The target is an HMA domain-containing protein from Mycobacteriaceae.

Target sequence: MSQQTFMVTGLHCQSCVRVVSGALTELPGVGAVEVDLDAEGASAVRVDTAAHLTTEQVRAALADEGDYIVVS

Starting nanobody, numbered sequentially along the chain: EVQLVESGGGVVQPGGSLRLSCAASGFPSIPDTMYWYRQAAGIERELIASIHDGGATRYVDSVKGRFTISRDNSENTMYLQMNSLRAEDTGLYYCAALTFTLDTPYTLRARLYWGQGTLVTVSS

Modelled complex:
Amino acid sequence: MSQQTFMVTGLHCQSCVRVVSGALTELPGVGAVEVDLDAEGASAVRVDTAAHLTTEQVRAALADEGDYIVVS
Amino acid sequence: EVQLVESGGGVVQPGGSLRLSCAASGFPSIPDTMYWYRQAAGIERELIASIHDGGATRYVDSVKGRFTISRDNSENTMYLQMNSLRAEDTGLYYCAALTFTLDTPYTLRARLYWGQGTLVTVSS
């Protein structure tokens, strides 16, 4: 397992964080997701994964869930 | 200690049915979402069905209409009813459960737990 961090905007409440975390845990190899919520900016999304995730994989998973923007 | 224990696997002929169970224990609250995955020999493990604690379900196209996922939150147990089984359904079936905890008011941790799997063989 290694950890990757993505900065994501659009997370405004705990229900959004649950949606994003759920979507990411469904990606292959993901074992855990931790989110530091910043409702007014970019939230840090840390993903524990056995497989490298590309930014495009993350964007695709979140696009199905709402207007969440991966900025880094 | 958190555990997921699958049961109900076995050998069945094509067209037959099996019901899998997944008993969850040791969780501080019921899991948010529970999943069935399967892994055929030489193939990556694939998600086939999921069920939310509120009862909403999702299925991949290859099992729609044949498999039914359900859960009993009072017994913390999930089921997979598999009908019209085909040879390509042969594989190791895994239960998985998604949990959330608040580490701080600003930090949410989601974690996926796995069972050890139960073998389903569809053979004439």

Every structure and binding outcome here is a computed prediction, and none has been measured.

## L102→Y

What happens to binding if we make the swap L102→Y in our template, the starting nanobody? It is predicted to weaken. L102, in the binder's CDR3 loop, rests against target Q14. With tyrosine there, the candidate cannot be placed reliably on the target, so we cannot tell which contact suffers.

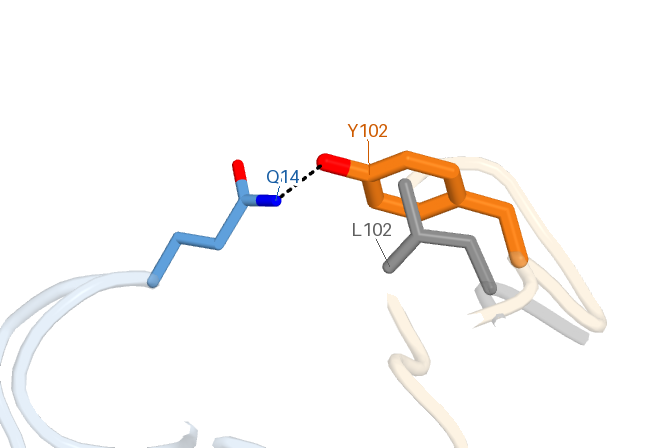
L102→Y beside target Q14, with the old side chain gray, the new one orange and the target blue. In every panel, a dashed line is a polar contact in that particular model; the text follows the consensus of the predictions, so the two can differ.

## F100→I

Is F100→I likely to make the binder stickier? No, it is predicted to be far less sticky. F100, also in CDR3, lies against R18 on the target's helix, while the isoleucine candidate finds no convincing fit. A flat aromatic ring may cover arginine in a way that a branched side chain cannot.

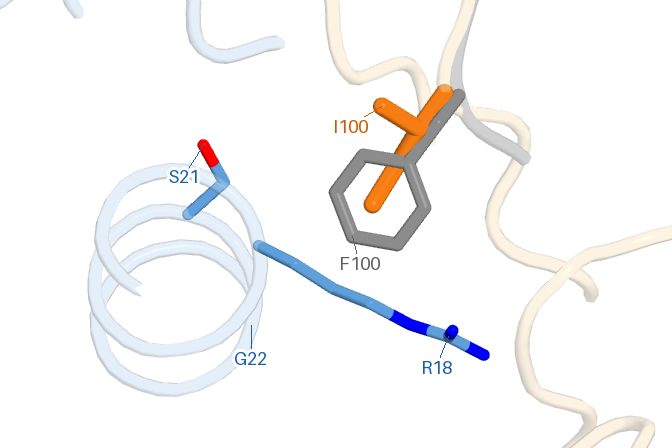
F100→I with target R18, S21 and G22.

## L108→R

Would L108→R be a gain or a loss? A large predicted loss. In CDR3, L108 nestles against target V17 and R18, and its backbone hydrogen-bonds to that of target V35. The candidate's placement is uncertain, plausibly because arginine brings a positive charge to a greasy spot beside another arginine.

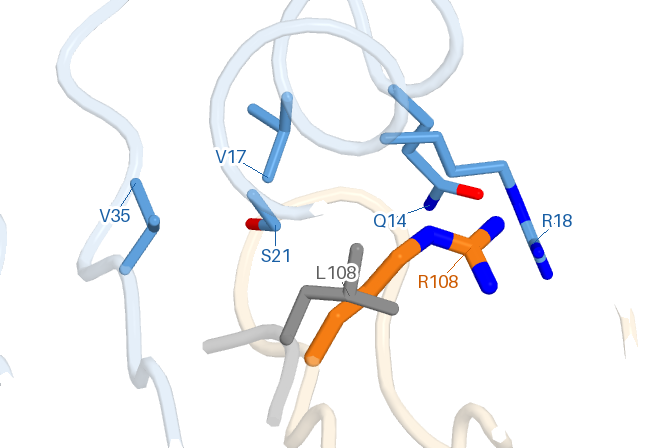
L108→R laid onto the template's pose, with target V17, R18 and V35.

## L102→E

How does L102→E affect recognition of the target? Predicted recognition suffers. Glutamate puts a charge where leucine touches target Q14, and no dependable complex emerges. Although glutamine can form hydrogen bonds, a polar partner need not suit it better.

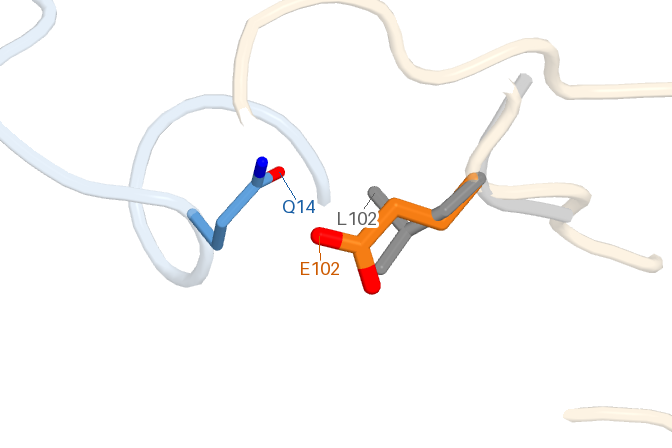
L102→E beside target Q14.

## L112→S

Would trading the template for the L112→S candidate improve our hit? No, it is a predicted setback. L112, late in CDR3, makes a backbone hydrogen bond with target G31, and with serine the binding arrangement is unresolved. Serine has the same backbone atoms, so leucine's side chain probably contributes something of its own.

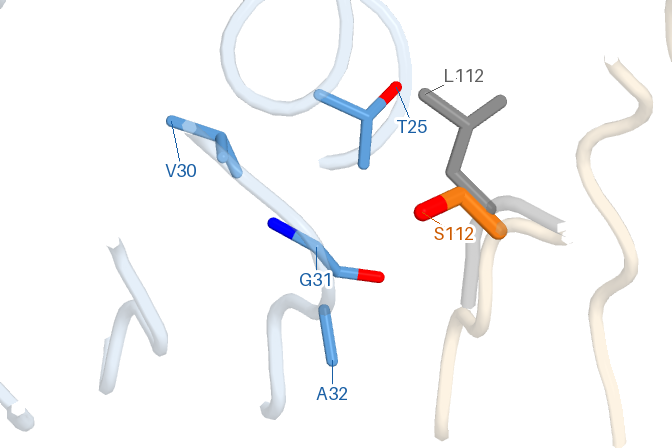
L112→S laid onto the template's pose, with target T25, V30, G31 and A32.

## L98→Y

What happens if we go with L98→Y? Modelled binding gets weaker. L98, early in CDR3, sits against T25 on the target's helix. The candidate has no clear seat on the target, perhaps because the longer, rigid tyrosine is too bulky there.

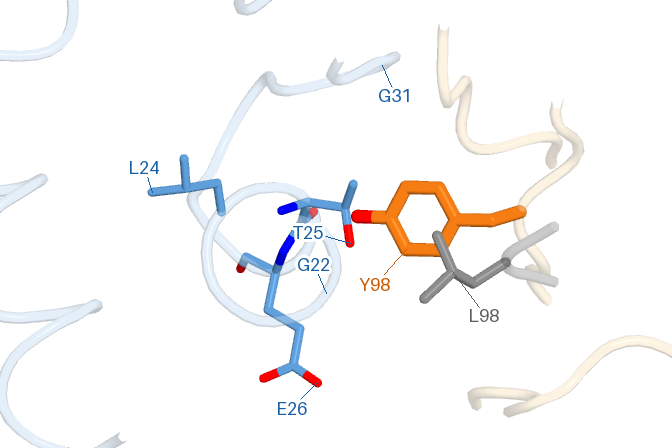
L98→Y laid onto the template's pose, with target G22, T25 and E26.

## L102→S

Should we expect a stickier binder from L102→S? No, the prediction is less sticky. Serine offers little of the surface that leucine lays against target Q14, and the complex becomes uncertain. Aromatic, acidic and small polar replacements all trail leucine, suggesting that its size and nonpolar character matter.

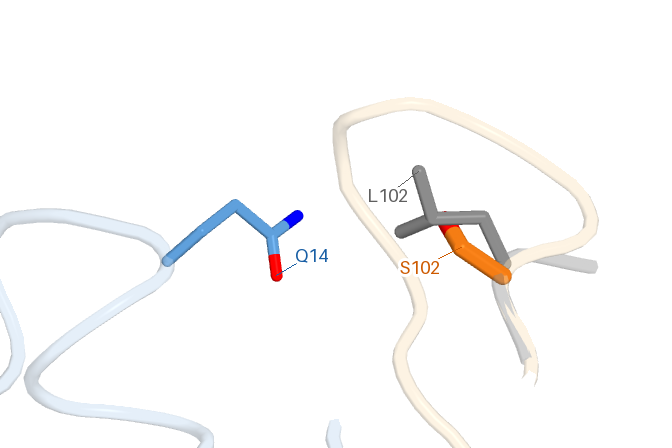
L102→S beside target Q14.

## R58→N

Is R58→N a gain or a loss for binding? A heavy loss, as computed. R58, in CDR2, forms a salt bridge with target E26. Asparagine has neither the charge nor the reach, which may be why this candidate lacks a credible binding position.

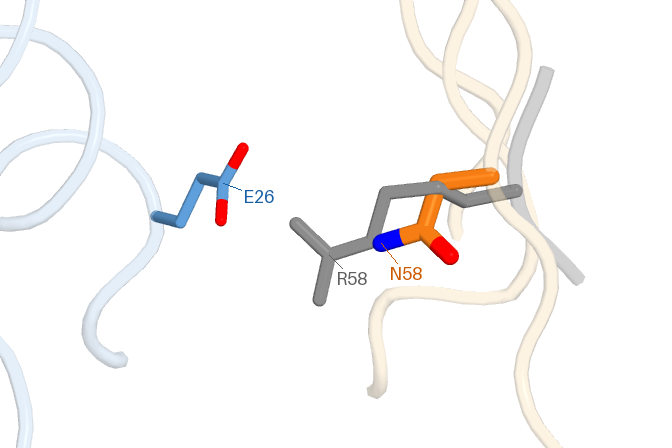
R58→N beside target E26.

## F100→L

What does F100→L do to recognition? It suffers badly in the prediction. The ring against target R18 is gone, and no trustworthy arrangement takes its place. Leucine, like isoleucine, is hydrophobic, so greasiness alone seems insufficient here.

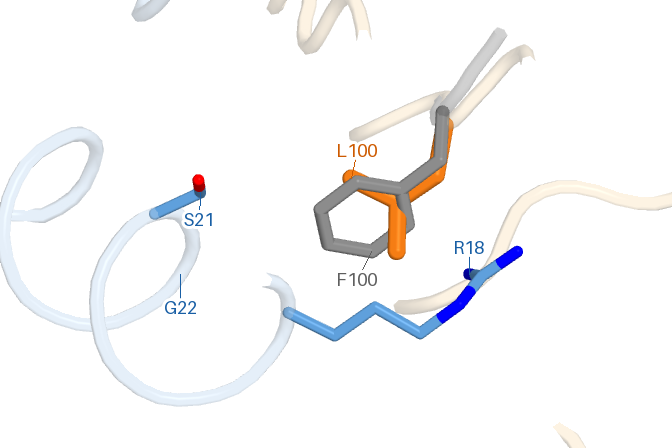
F100→L laid onto the template's pose, with target R18, S21 and G22.

## Y106→N

Would Y106→N improve on our template, still the starting nanobody? Yes, it is a predicted improvement. This CDR3 position makes a backbone-to-backbone hydrogen bond with target L37 both before and after, so the contacts do not explain the gain. The candidate becomes the template.

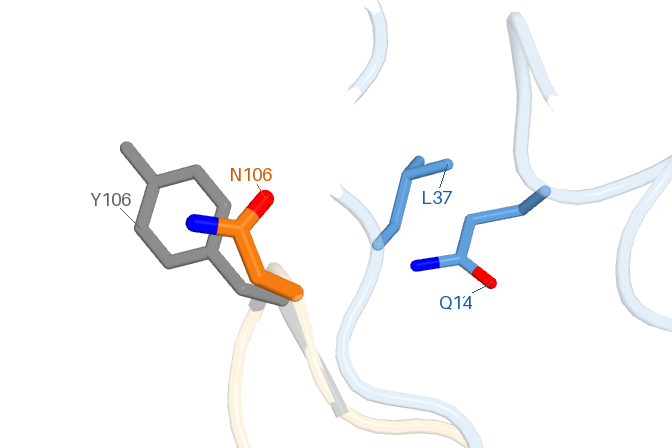
Y106→N with target Q14 and L37.

## F100→I alongside N106

What happens to binding if we make F100→I in this new template? It is predicted to become much weaker. Phenylalanine still leans on target R18, whereas isoleucine again leaves the binder's position in doubt. N106 apparently cannot make up for the missing ring.

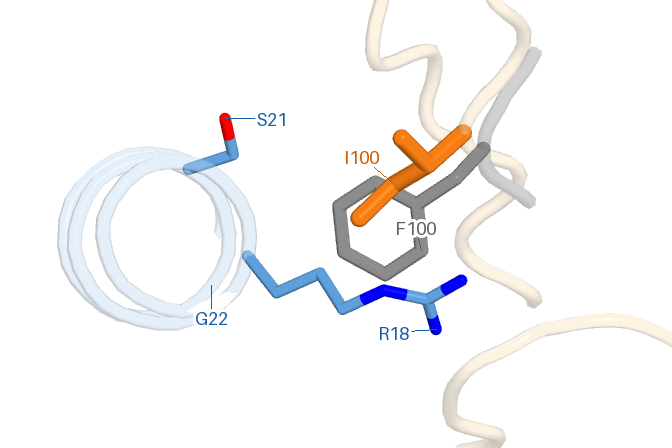
F100→I with target R18, S21 and G22.

## L102→E alongside N106

Is L102→E likely to make this template stickier? No, it is computed to be far less sticky. Leucine now only grazes target Q14, and glutamate does the same. So faint a contact leaves the large drop unexplained.

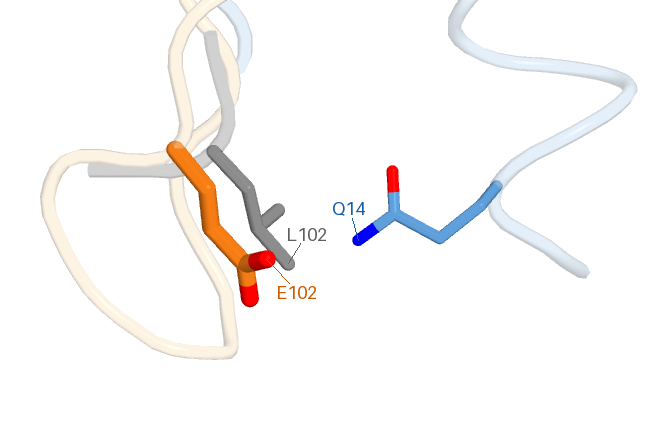
L102→E beside target Q14.

## T33→I

Would T33→I be a gain or a loss? A predicted gain. Neither residue at this CDR1 position keeps a steady contact with the target, but binder L112 now settles against target G31. The effect may be indirect, with isoleucine changing how CDR3 is supported. I33 joins N106 in the template.

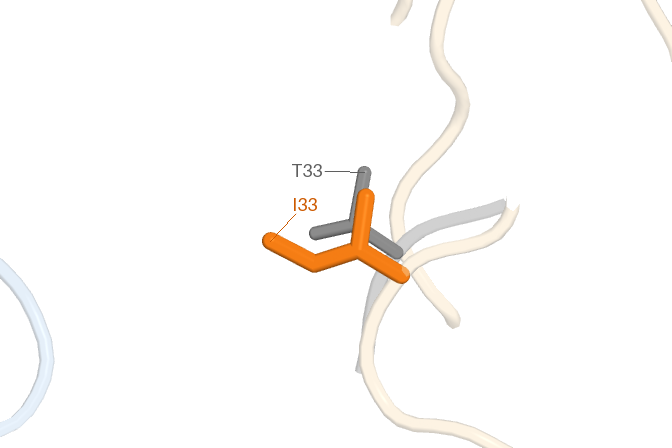
T33→I, with no target residue near enough to draw.

## A110→W

How well does the binder recognise the target after A110→W? Far less well, by prediction. A110, in CDR3, pairs its backbone with that of V33 in a target strand. No reliable complex appears with tryptophan, whose bulk may keep the two backbones apart.

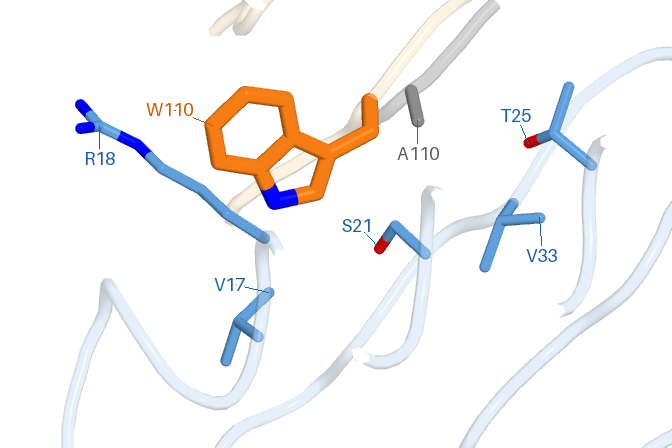
A110→W with target V17, R18, S21, T25 and V33.

## R111→D

Would replacing the template with the R111→D candidate improve our hit? Yes, predicted binding improves. Arginine and aspartate at this CDR3 position both just brush target G31 and A32. The charge reversal might act at longer range or within the binder, but the contacts offer no explanation. D111 is carried forward.

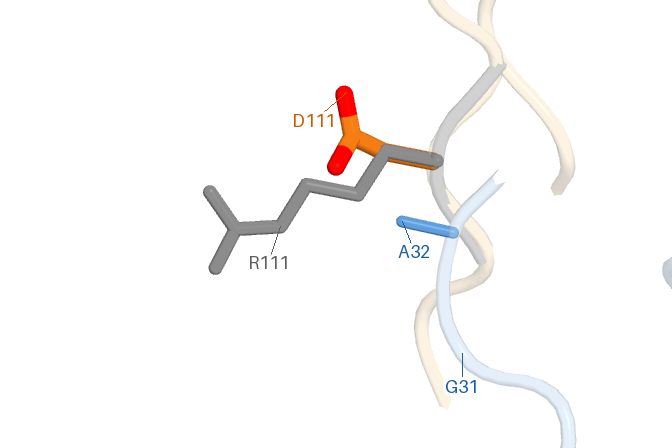
R111→D with target G31 and A32.

## L112→Q

What happens to binding with L112→Q? It weakens in the model. Glutamine keeps the backbone hydrogen bond with target G31 but loses leucine's snug contact with that residue. Together with the serine result, this suggests that nonpolar packing adds to the backbone bond.

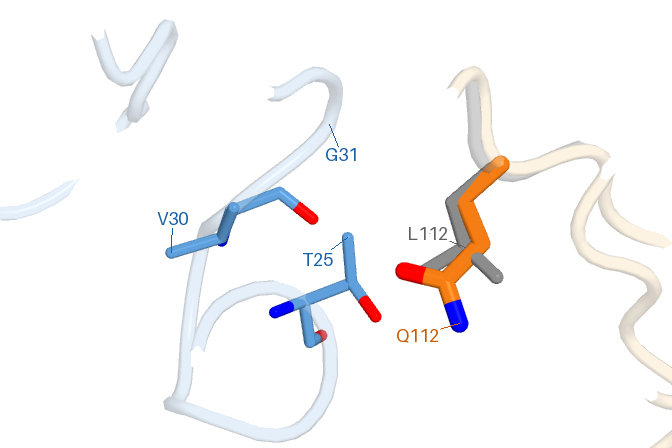
L112→Q with target T25, V30 and G31.

## F100→I alongside I33, N106 and D111

Is F100→I likely to make the present template stickier? No, it is predicted to be much less sticky. Isoleucine touches target R18, as phenylalanine does. That arginine also gains a contact with binder D32 and a salt bridge with binder D53. However, binder L108 shifts from target R18 to Q14, and binder R58 loses its salt bridge with target E26. The new contacts apparently do not repay those losses, and the template keeps F100.

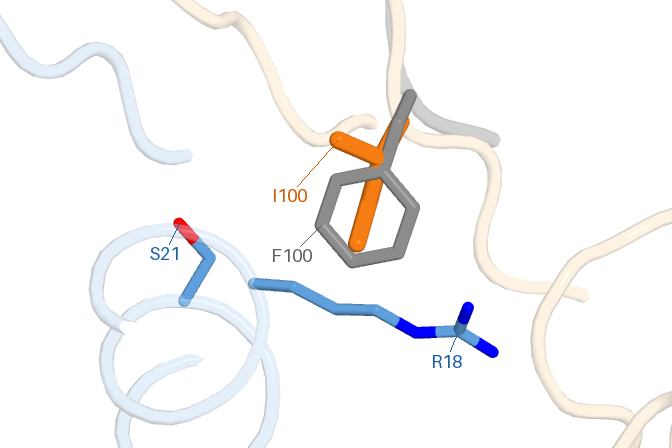
F100→I with target R18 and S21.

## What the target wants

The best design carries T33→I, Y106→N and R111→D. It is predicted to bind far better than the start, and its interface is modelled with confidence.

Final sequence: EVQLVESGGGVVQPGGSLRLSCAASGFPSIPDIMYWYRQAAGIERELIASIHDGGATRYVDSVKGRFTISRDNSENTMYLQMNSLRAEDTGLYYCAALTFTLDTPNTLRADLYWGQGTLVTVSS

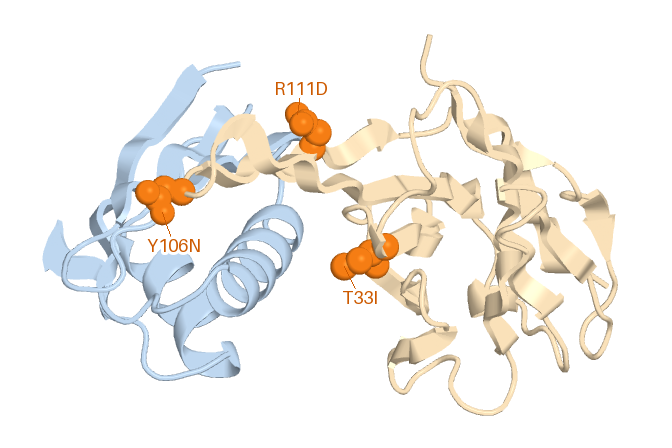
The whole final complex, with the target pale blue, the binder pale orange and the side chains that differ from the start as orange spheres.

So what should a binder offer this target? The predictions favor a CDR3 that runs along the target's strand, with binder N106, L108, A110 and L112 bonding backbone to backbone with target L37, V35, V33 and G31, respectively. Binder T107 adds a hydrogen bond to target D36, and binder R109 a salt bridge to target D48, though no swap tests either.

Against the target's helix, they favor the aromatic F100 on target R18, L108 on target V17 and R18, L98 on target T25, and the long, positive R58 opposite target E26. Elsewhere in the binder they prefer leucine at 102 and 112 and the small alanine at 110. Binder I33, N106 and D111 each help without gaining a target contact of their own.

The predictions argue against trading the ring at binder position 100 for a branched side chain, removing the charge at 58, putting arginine at 108, adding bulk at 98 or 110, and placing more polar side chains at 102 or 112.